# Side-chain swaps in a nanobody designed against a PadR-family regulator

The target is a PadR-family DNA-binding transcriptional regulator from Ferrithrix thermotolerans.

Target sequence: MVGEYGTGRGGHRGGGRGVVRYVEASVLLLLAERPAHGYELNERLREVFPVPEQLPDVSTIYRALAYLEAQGAVHSTWTAGDGAGRKVHELTEVGRDLLSFWAARFQEEQTGLVRFLEHFERLMPPS

Starting nanobody (VHH) binder, numbered sequentially along the chain: EVQLVESGGGLVQPGGSLRLSCTTSTSNLSLYSVGWYRQAPGKQRELVASIYTGGIIKYADSMKGRFTISRDNARNTVFLEMNNLTTEDTAVYYCNAIGDGWEVGFLMYWGQGTQVTVSS

This is the structural model for those sequences.
């Protein structure tokens, strides 16, 4: 378990679980609409999350924001005073490109699912 | 764990050309969407070009036919060919890779950058 990160093998973000990519993509999409505080993102996530039955907990959203900020995809500024609730996040040019990357990946997935269902319907037509 | 290495930067005169290379010895780069970004002093890092695992290529509008991104899977390398360079192209150029999630994770990786300087 600790070795997954210490051995440097395979995926580093939980071994290929798709939910993390949905969280990142959803956060980027909401920020593309307008800059937002983290608590706003947590409340709005349901609007765009691809699998609403699997909404992440709030700590996952804040970890995604921290990761995106570290990668330069999100820029964060403090409003008057201090505290996490007053931190405003906004999308950078890197972030817009990353959002486009995820959108392209999702479109490829959608195309594949359409092909699958078309084949299914050919074999199993409605009566 | 993907360690991206850029090369091919340097000093060039206006109107000149350079070819940047991005490679890694620690993974198979064909499994990644790869982009070139640049950052001039005092400016935000900006996209130059990307080539996705699916073959889609995206260029920033400002590069309008002067730059070409390409992938050579046999050499595990992504190239950026830059032509008709001007002083406005002076920047550090960074390679970026994003895993496709199928055989590799979804992490984003950055290289250390290579300096391109366009000066008389």
């Amino acid at each position: 378990m600790v070795g997954e990160y210490g051995t440097g093998r395979g995926g580093h973000r939980g071994g290929g679980r798709g939910v993390v990519r949905y969280v990142e993509a959803s956060v980027l999409l909401l920020l593309a609409e307008r800059p937002a505080h983290g608590y706003e993102l947590n409340e709005r996530l349901r609007e765009v999350f691809p699998v609403p039955e699997q909404l992440p907990d709030v700590s996952t959203i804040y970890r995604a924001l921290a990761y995106l900020e570290a990668q330069g995809a999100v820029h964060s500024t403090w409003t008057a005073g201090d505290g996490a609730g007053r931190k405003v996040h906004e999308l950078t040019e890197v972030g817009r490109d990353l959002l486009s990357f995820w959108a392209a990946r999702f479109q490829e997935e959608q195309t594949g699912l359409v092909r699958f269902l078309e084949h299914f319907e050919r074999l199993m037509p409605p009566s | 764990e993907v360690q991206l290495v850029e090369s091919g930067g340097g000093l060039v005169q206006p109107g000149g050309s350079l070819r940047l290379s991005c490679t890694t010895s620690t993974s198979n780069l064909s499994l990644y969407s790869v982009g070139w970004y640049r950052q001039a002093p005092g400016k935000q890092r900006e996209l130059v070009a990307s080539i996705y695992t699916g073959g889609i290529i995206k260029y920033a509008d400002s590069m309008k036919g002067r730059f070409t991104i390409s992938r050579d899977n046999a050499r595990n390398t992504v190239f950026l060919e830059m032509n008709n360079l001007t002083t406005e192209d002076t920047a550090v150029y960074y390679c970026n890779a994003i895993g496709d999630g199928w055989e590799v994770g979804f992490l984003m990786y950055w290289g250390q950058g290579t300096q391109v300087t366009v000066s008389s």

All structures and effects on binding described here are computed predictions, not measurements.

(1) The swaps T53Y in CDR2 and I98M and M108Q in CDR3 are together predicted to be damaging relative to the starting design, which is the first baseline. There, binder I98 rests on target F101 and binder T53 only grazes target R105. Binder M108 lies against target Q71 and L98, with a backbone hydrogen bond to Y67. The variant cannot be placed reliably on the target, so its contacts are unknown, but a polar glutamine may suit the leucine surface less well than methionine does.

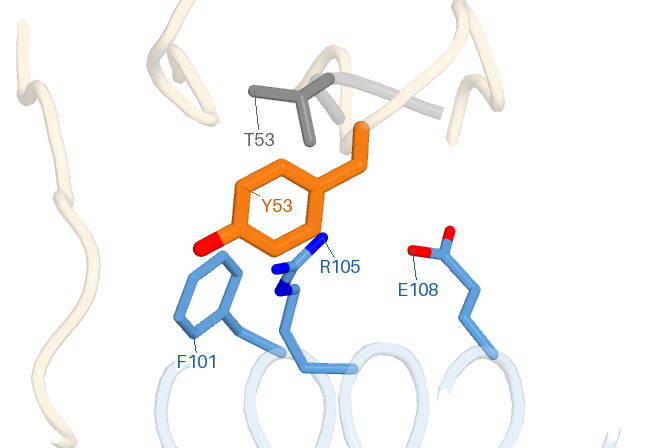
T53Y near target F101, R105 and E108, with the variant overlaid on the baseline pose, the old side chain in gray, the new one in orange and target residues in blue. Throughout, dashed lines are the polar contacts of just the one model drawn; the description keeps to bonds found in a majority of the models.

(2) With Y52L, I98L and Y109H, the nanobody is less likely to bind, by the model. Baseline Y52 and I98 both meet target F101, and Y52 also covers target A104, while binder Y109 has no lasting contact. No dependable pose emerges for the variant. Both leucines remain hydrophobic, so a change of shape around F101 is one possible cause.

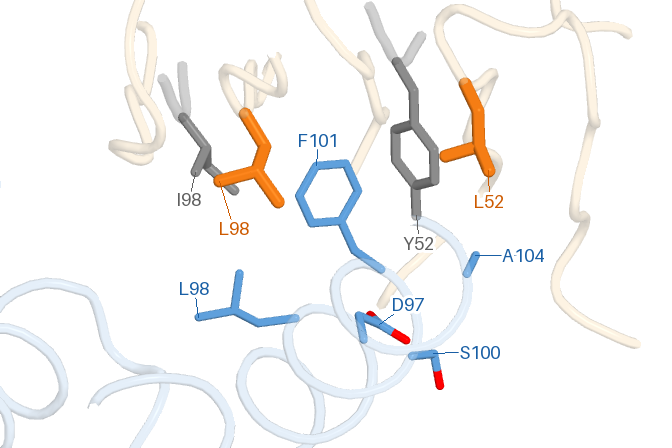
I98L and Y52L with target D97, L98, S100, F101 and A104.

(3) Pairing S33G in CDR1 with K58H in CDR2 is predicted to be damaging. In the baseline, binder S33 sits against target F101, and binder K58 brushes target S100. Glycine removes the side chain next to that aromatic ring and may loosen the backbone, although the variant's placement is too uncertain to confirm either as the cause.

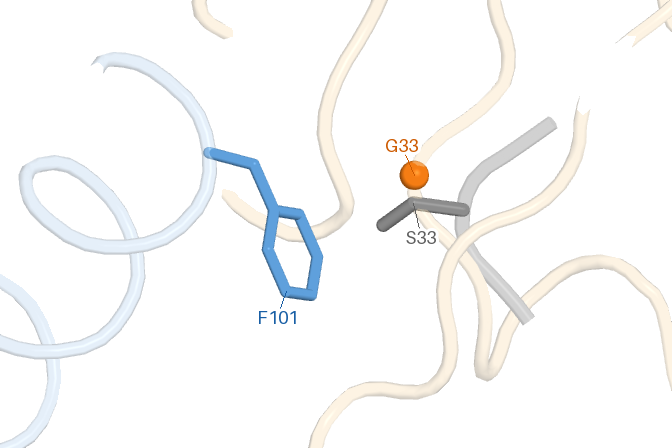
S33G beside target F101.

(4) The CDR3 swaps F106E and L107V lower the modelled likelihood of binding. Binder F106 originally packs against target R21 and W102, and binder L107 against target Y67. Glutamate could in principle pair with the arginine, but the model finds no convincing arrangement. Giving up an aromatic ring while shortening its neighbor may cost too much nonpolar contact.

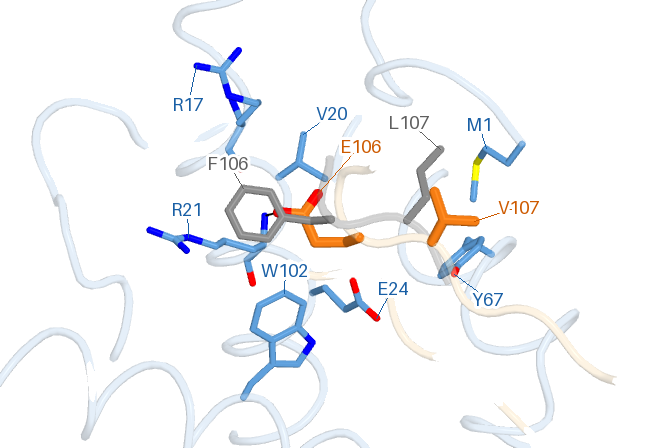
F106E and L107V with target R17, V20, R21, E24, Y67 and W102.

(5) At the same positions, F106Q and L107T are predicted to be damaging. Neutral polar side chains replace those that lay on target R21, W102 and Y67, and the new contacts cannot be assigned. Read alongside variant 4, this suggests that lost hydrophobic bulk is a likelier shared cause than charge.

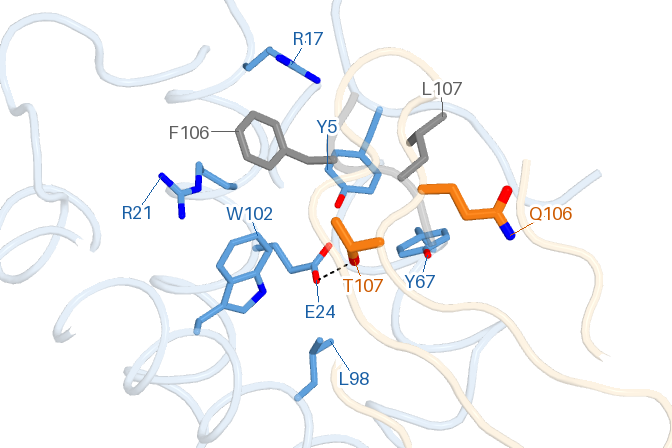
F106Q and L107T with target R17, R21, E24, Y67, L98 and W102.

(6) A variant carrying G105F and M108E is, by the model, less likely to bind. Binder G105 has no steady partner in the baseline, whereas binder M108 covers target Q71 and L98. The variant has no trustworthy pose. Burying a carboxylate near leucine could be costly, as could putting a large ring in place of a flexible glycine.

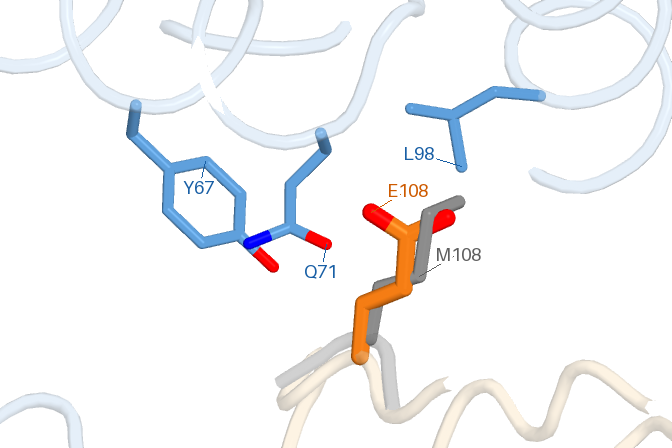
M108E, overlaid on the baseline pose, with target Y67, Q71 and L98.

(7) Y52M together with D100E is predicted to be strongly advantageous, and this variant becomes the baseline. Binder D100 scarcely reached target R105. Longer by one methylene, E100 forms salt bridges with target R17, R21 and R105 and packs against F101 and W102, though it also approaches the like charge of target E109. Binder M52 keeps the contacts with target F101 and A104 and adds S100. The pose shifts as well: binder S50 gains a hydrogen bond to target D97, and binder L47 a backbone hydrogen bond to target E93, which now lies near the similarly charged binder E46. Binder F106 leaves target R21 and W102, and binder Y37 stops packing against target D97. Reaching the arginine cluster plausibly explains much of the gain, but neither swap is tested alone.

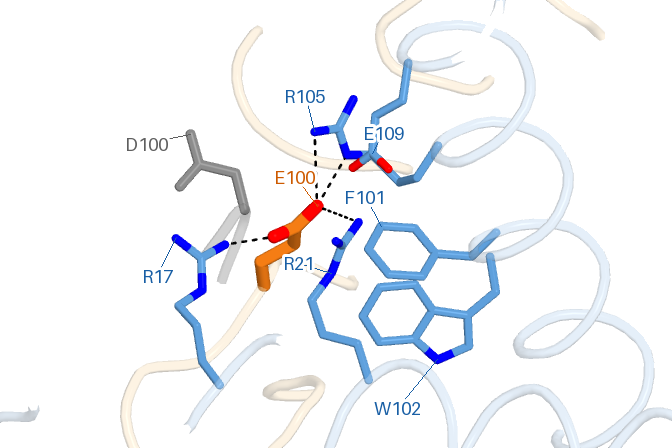
D100E with target R17, R21, F101, W102, R105 and E109.

(8) The model makes binding far less likely after S33T and I98T. Baseline S33 touches target F101, and binder I98 spans target L98 and F101. Threonine adds a methyl group at the first position and brings a smaller, more polar side chain to the second. Crowding or poorer hydrophobic packing could follow, but there is no reliable pose to distinguish them.

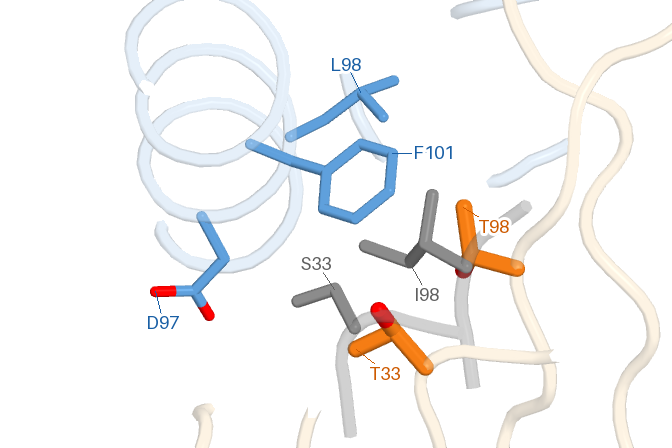
I98T and S33T with target D97, L98 and F101.

(9) Combining I98L, G105S and F106V is predicted to be severely damaging. In the current pose, binder F106 nestles among target E24, Y67, L68, Q71 and L98, with backbone hydrogen bonds to E24 and Y67. The backbone of binder G105 also bonds to target E24. The variant's contacts are unresolved. Valine may underfill the F106 site, serine may distort the loop, and leucine may fit target L98 and F101 differently from isoleucine.

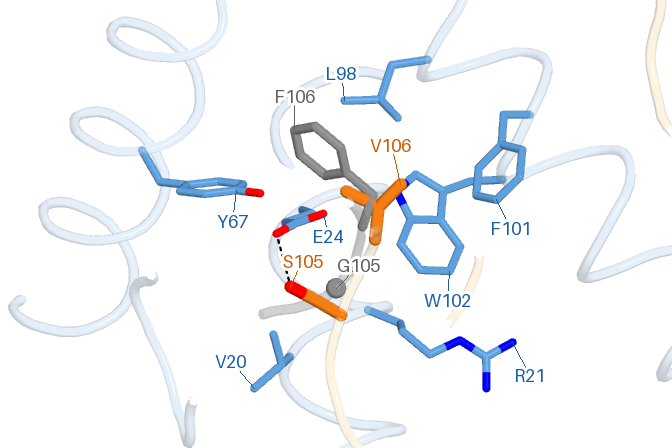
F106V and G105S with target R21, E24, Y67, L98, F101 and W102.

(10) G99S, E103S and M108F leave the nanobody much less likely to bind, by the model. Before the swaps, binder G99 skims target F101, binder E103 lies on target V2, and binder M108 on target V94. These modest contacts do not readily explain so large a loss, and the variant cannot be positioned with confidence.

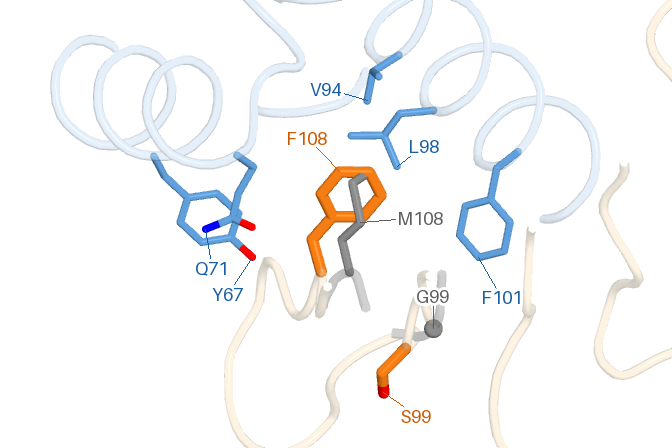
M108F and G99S with target Y67, Q71, V94, L98 and F101.

(11) The prediction for G99T with F106I is that they are highly damaging. Binder T99, like the glycine before it, hardly meets target F101. Binder I106 retains the backbone hydrogen bonds to target E24 and Y67, but packs against L98, F101 and W102, giving up the packing on E24, Y67, L68 and Q71. Elsewhere, binder M108 gains target L98 and binder M52 loses target A104. The pattern suggests that isoleucine cannot cover the surface the ring does, though threonine may share responsibility.

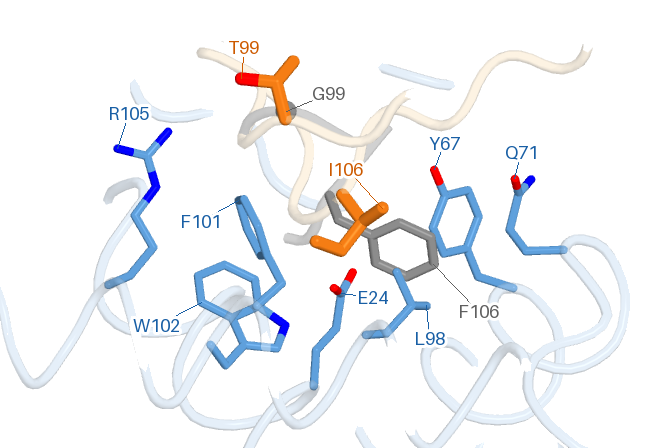
F106I and G99T with target E24, Y67, Q71, L98, F101 and W102.

(12) With V34M, W102Y and E103Y, the nanobody is more likely to bind, by the model, and all three swaps enter the baseline. Binder Y103 lies against E4 and T7 in the target's N-terminal loop, where the glutamate met V2. Binder Y102 only grazes target T7, R13 and R17, much as the tryptophan grazed G11 and R17, and binder position 34 has no steady contact before or after. Binder T53 also gains packing against target F101 and R105. The broad ring of Y103 may offer the target loop a better resting surface, although its contribution is not isolated.

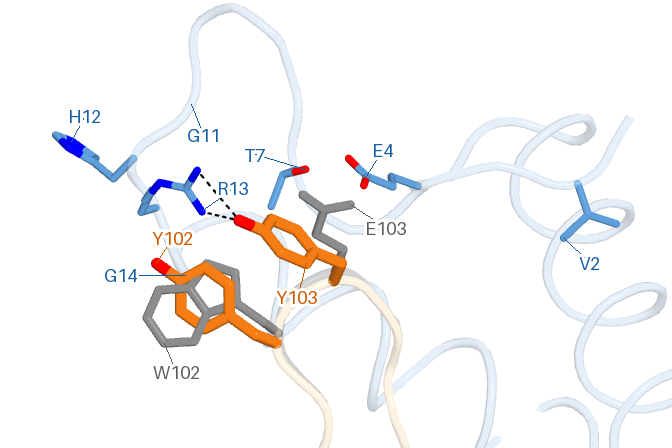
Binder swaps E103Y and W102Y with target V2, E4, T7, G11 and R13.

(13) S33M and E100W are predicted to be very damaging. Baseline E100 forms salt bridges with target R17, R21 and R105, which an uncharged tryptophan cannot preserve. Methionine also needs more room than binder S33 occupies beside target F101. Lost charge pairing and crowding are both reasonable inferences, but the variant yields no credible pose.

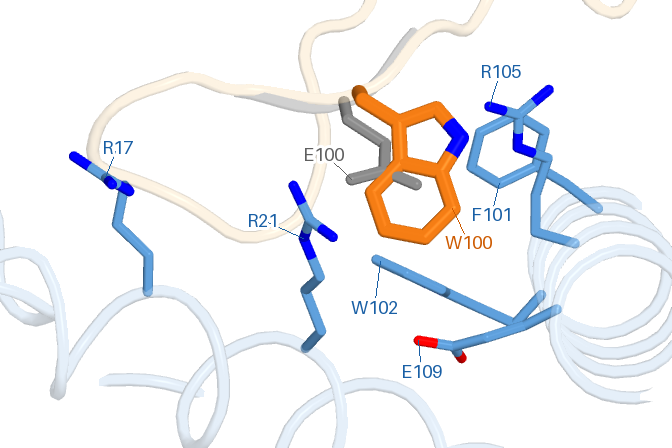
E100W with target R17, R21, F101, W102, R105 and E109.

(14) After G54S and G105R, modelled binding is far less likely. Both baseline glycines make backbone hydrogen bonds, G54 to target E108 and G105 to target E24. Arginine might seem a natural partner for E24, yet no well-defined complex is predicted. One possibility is that a side chain at binder position 105 disturbs the close approach of the backbone.

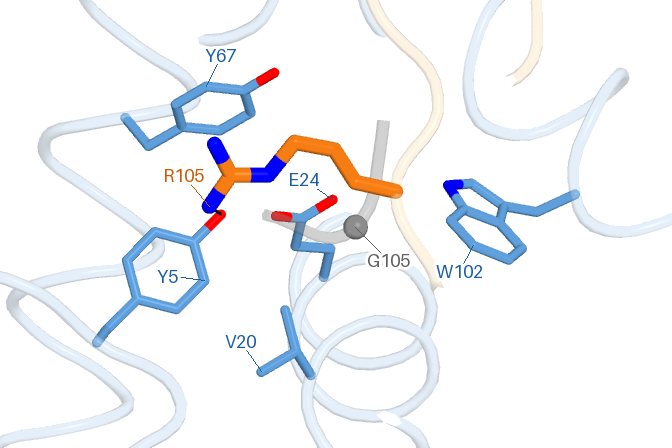
G105R with target Y5, V20, E24, Y67 and W102.

(15) The CDR2 swaps M52Y and G54H are predicted to be advantageous and are carried into the baseline. Binder H54 keeps the backbone hydrogen bond to target E108 and adds packing against A104, Q107 and E108, so this position has room for a side chain. Binder M52 lay on target S100, F101 and A104. The restored tyrosine instead packs against D97 and S100 and hydrogen-bonds to D97, a different role from the one it had in the starting pose. Binder K58 loses its packing on target S100. Either the new polar contact or the wider coverage of the helix could account for the gain.

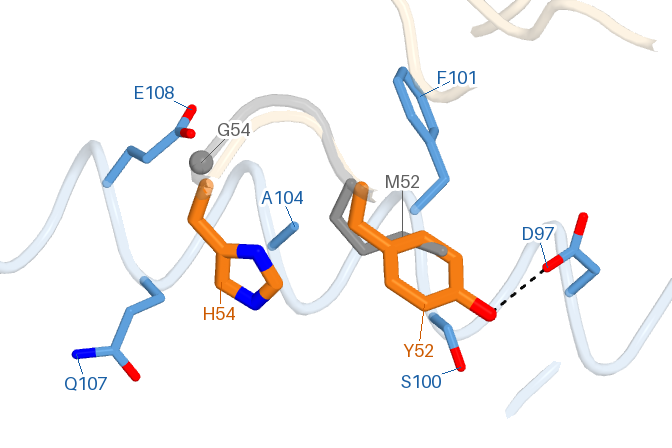
M52Y and G54H with target D97, S100, F101, A104, Q107 and E108.

(16) Y102D with G105I makes the nanobody much less likely to bind, by the model. Baseline Y102 now rests on target R17, and binder G105 still bonds through its backbone to target E24. Although aspartate could complement the arginine, the variant has no dependable placement. A bulky, branched residue at position 105 may disrupt the loop, which fits the losses in the other variants that replace this glycine.

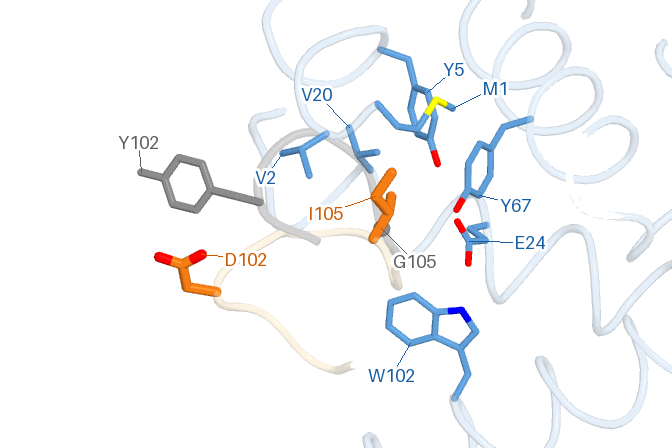
G105I and Y102D with target V2, Y5, V20, E24, Y67 and W102.

The best design overall is variant 15, which has a confidently predicted interface and is far more likely to bind than the starting nanobody, by the model. It carries V34M, G54H, D100E, W102Y and E103Y, with position 52 back at its original tyrosine.

Final sequence: EVQLVESGGGLVQPGGSLRLSCTTSTSNLSLYSMGWYRQAPGKQRELVASIYTHGIIKYADSMKGRFTISRDNARNTVFLEMNNLTTEDTAVYYCNAIGEGYYVGFLMYWGQGTQVTVSS

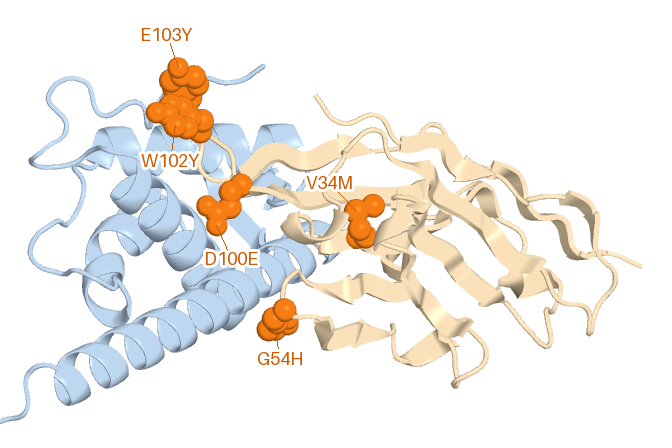
The whole final complex, with the target in pale blue, the binder in pale orange and the side chains that differ from the start as orange spheres.

For this target, the predictions favor a CDR3 that combines charge pairing with closely fitted hydrophobic packing. Glutamate at binder position 100 reaches target R21 and R105 in the final complex, and isoleucine at 98 covers target L98 and F101. Glycine at 105 and phenylalanine at 106 present their backbone to target E24, while the ring fills the site lined by target Y67, L68, Q71 and L98. Tyrosine at 103 and valine at 104 engage the target's N-terminal loop.

Outside CDR3, the favored design offers hydroxyl groups to acidic residues: binder Y37, S50 and Y52 to target D97, and binder T53 to target E108. Histidine at 54 extends the packing along that helix, and binder Y37, M108 and W110 cover target V94.

The predictions disfavor variants that replace binder G105, remove the ring at 106 or the charge at 100, or alter S33, I98, G99 or M108. Because every swap is made in combination with others, these preferences are firmer for whole variants than for any single position.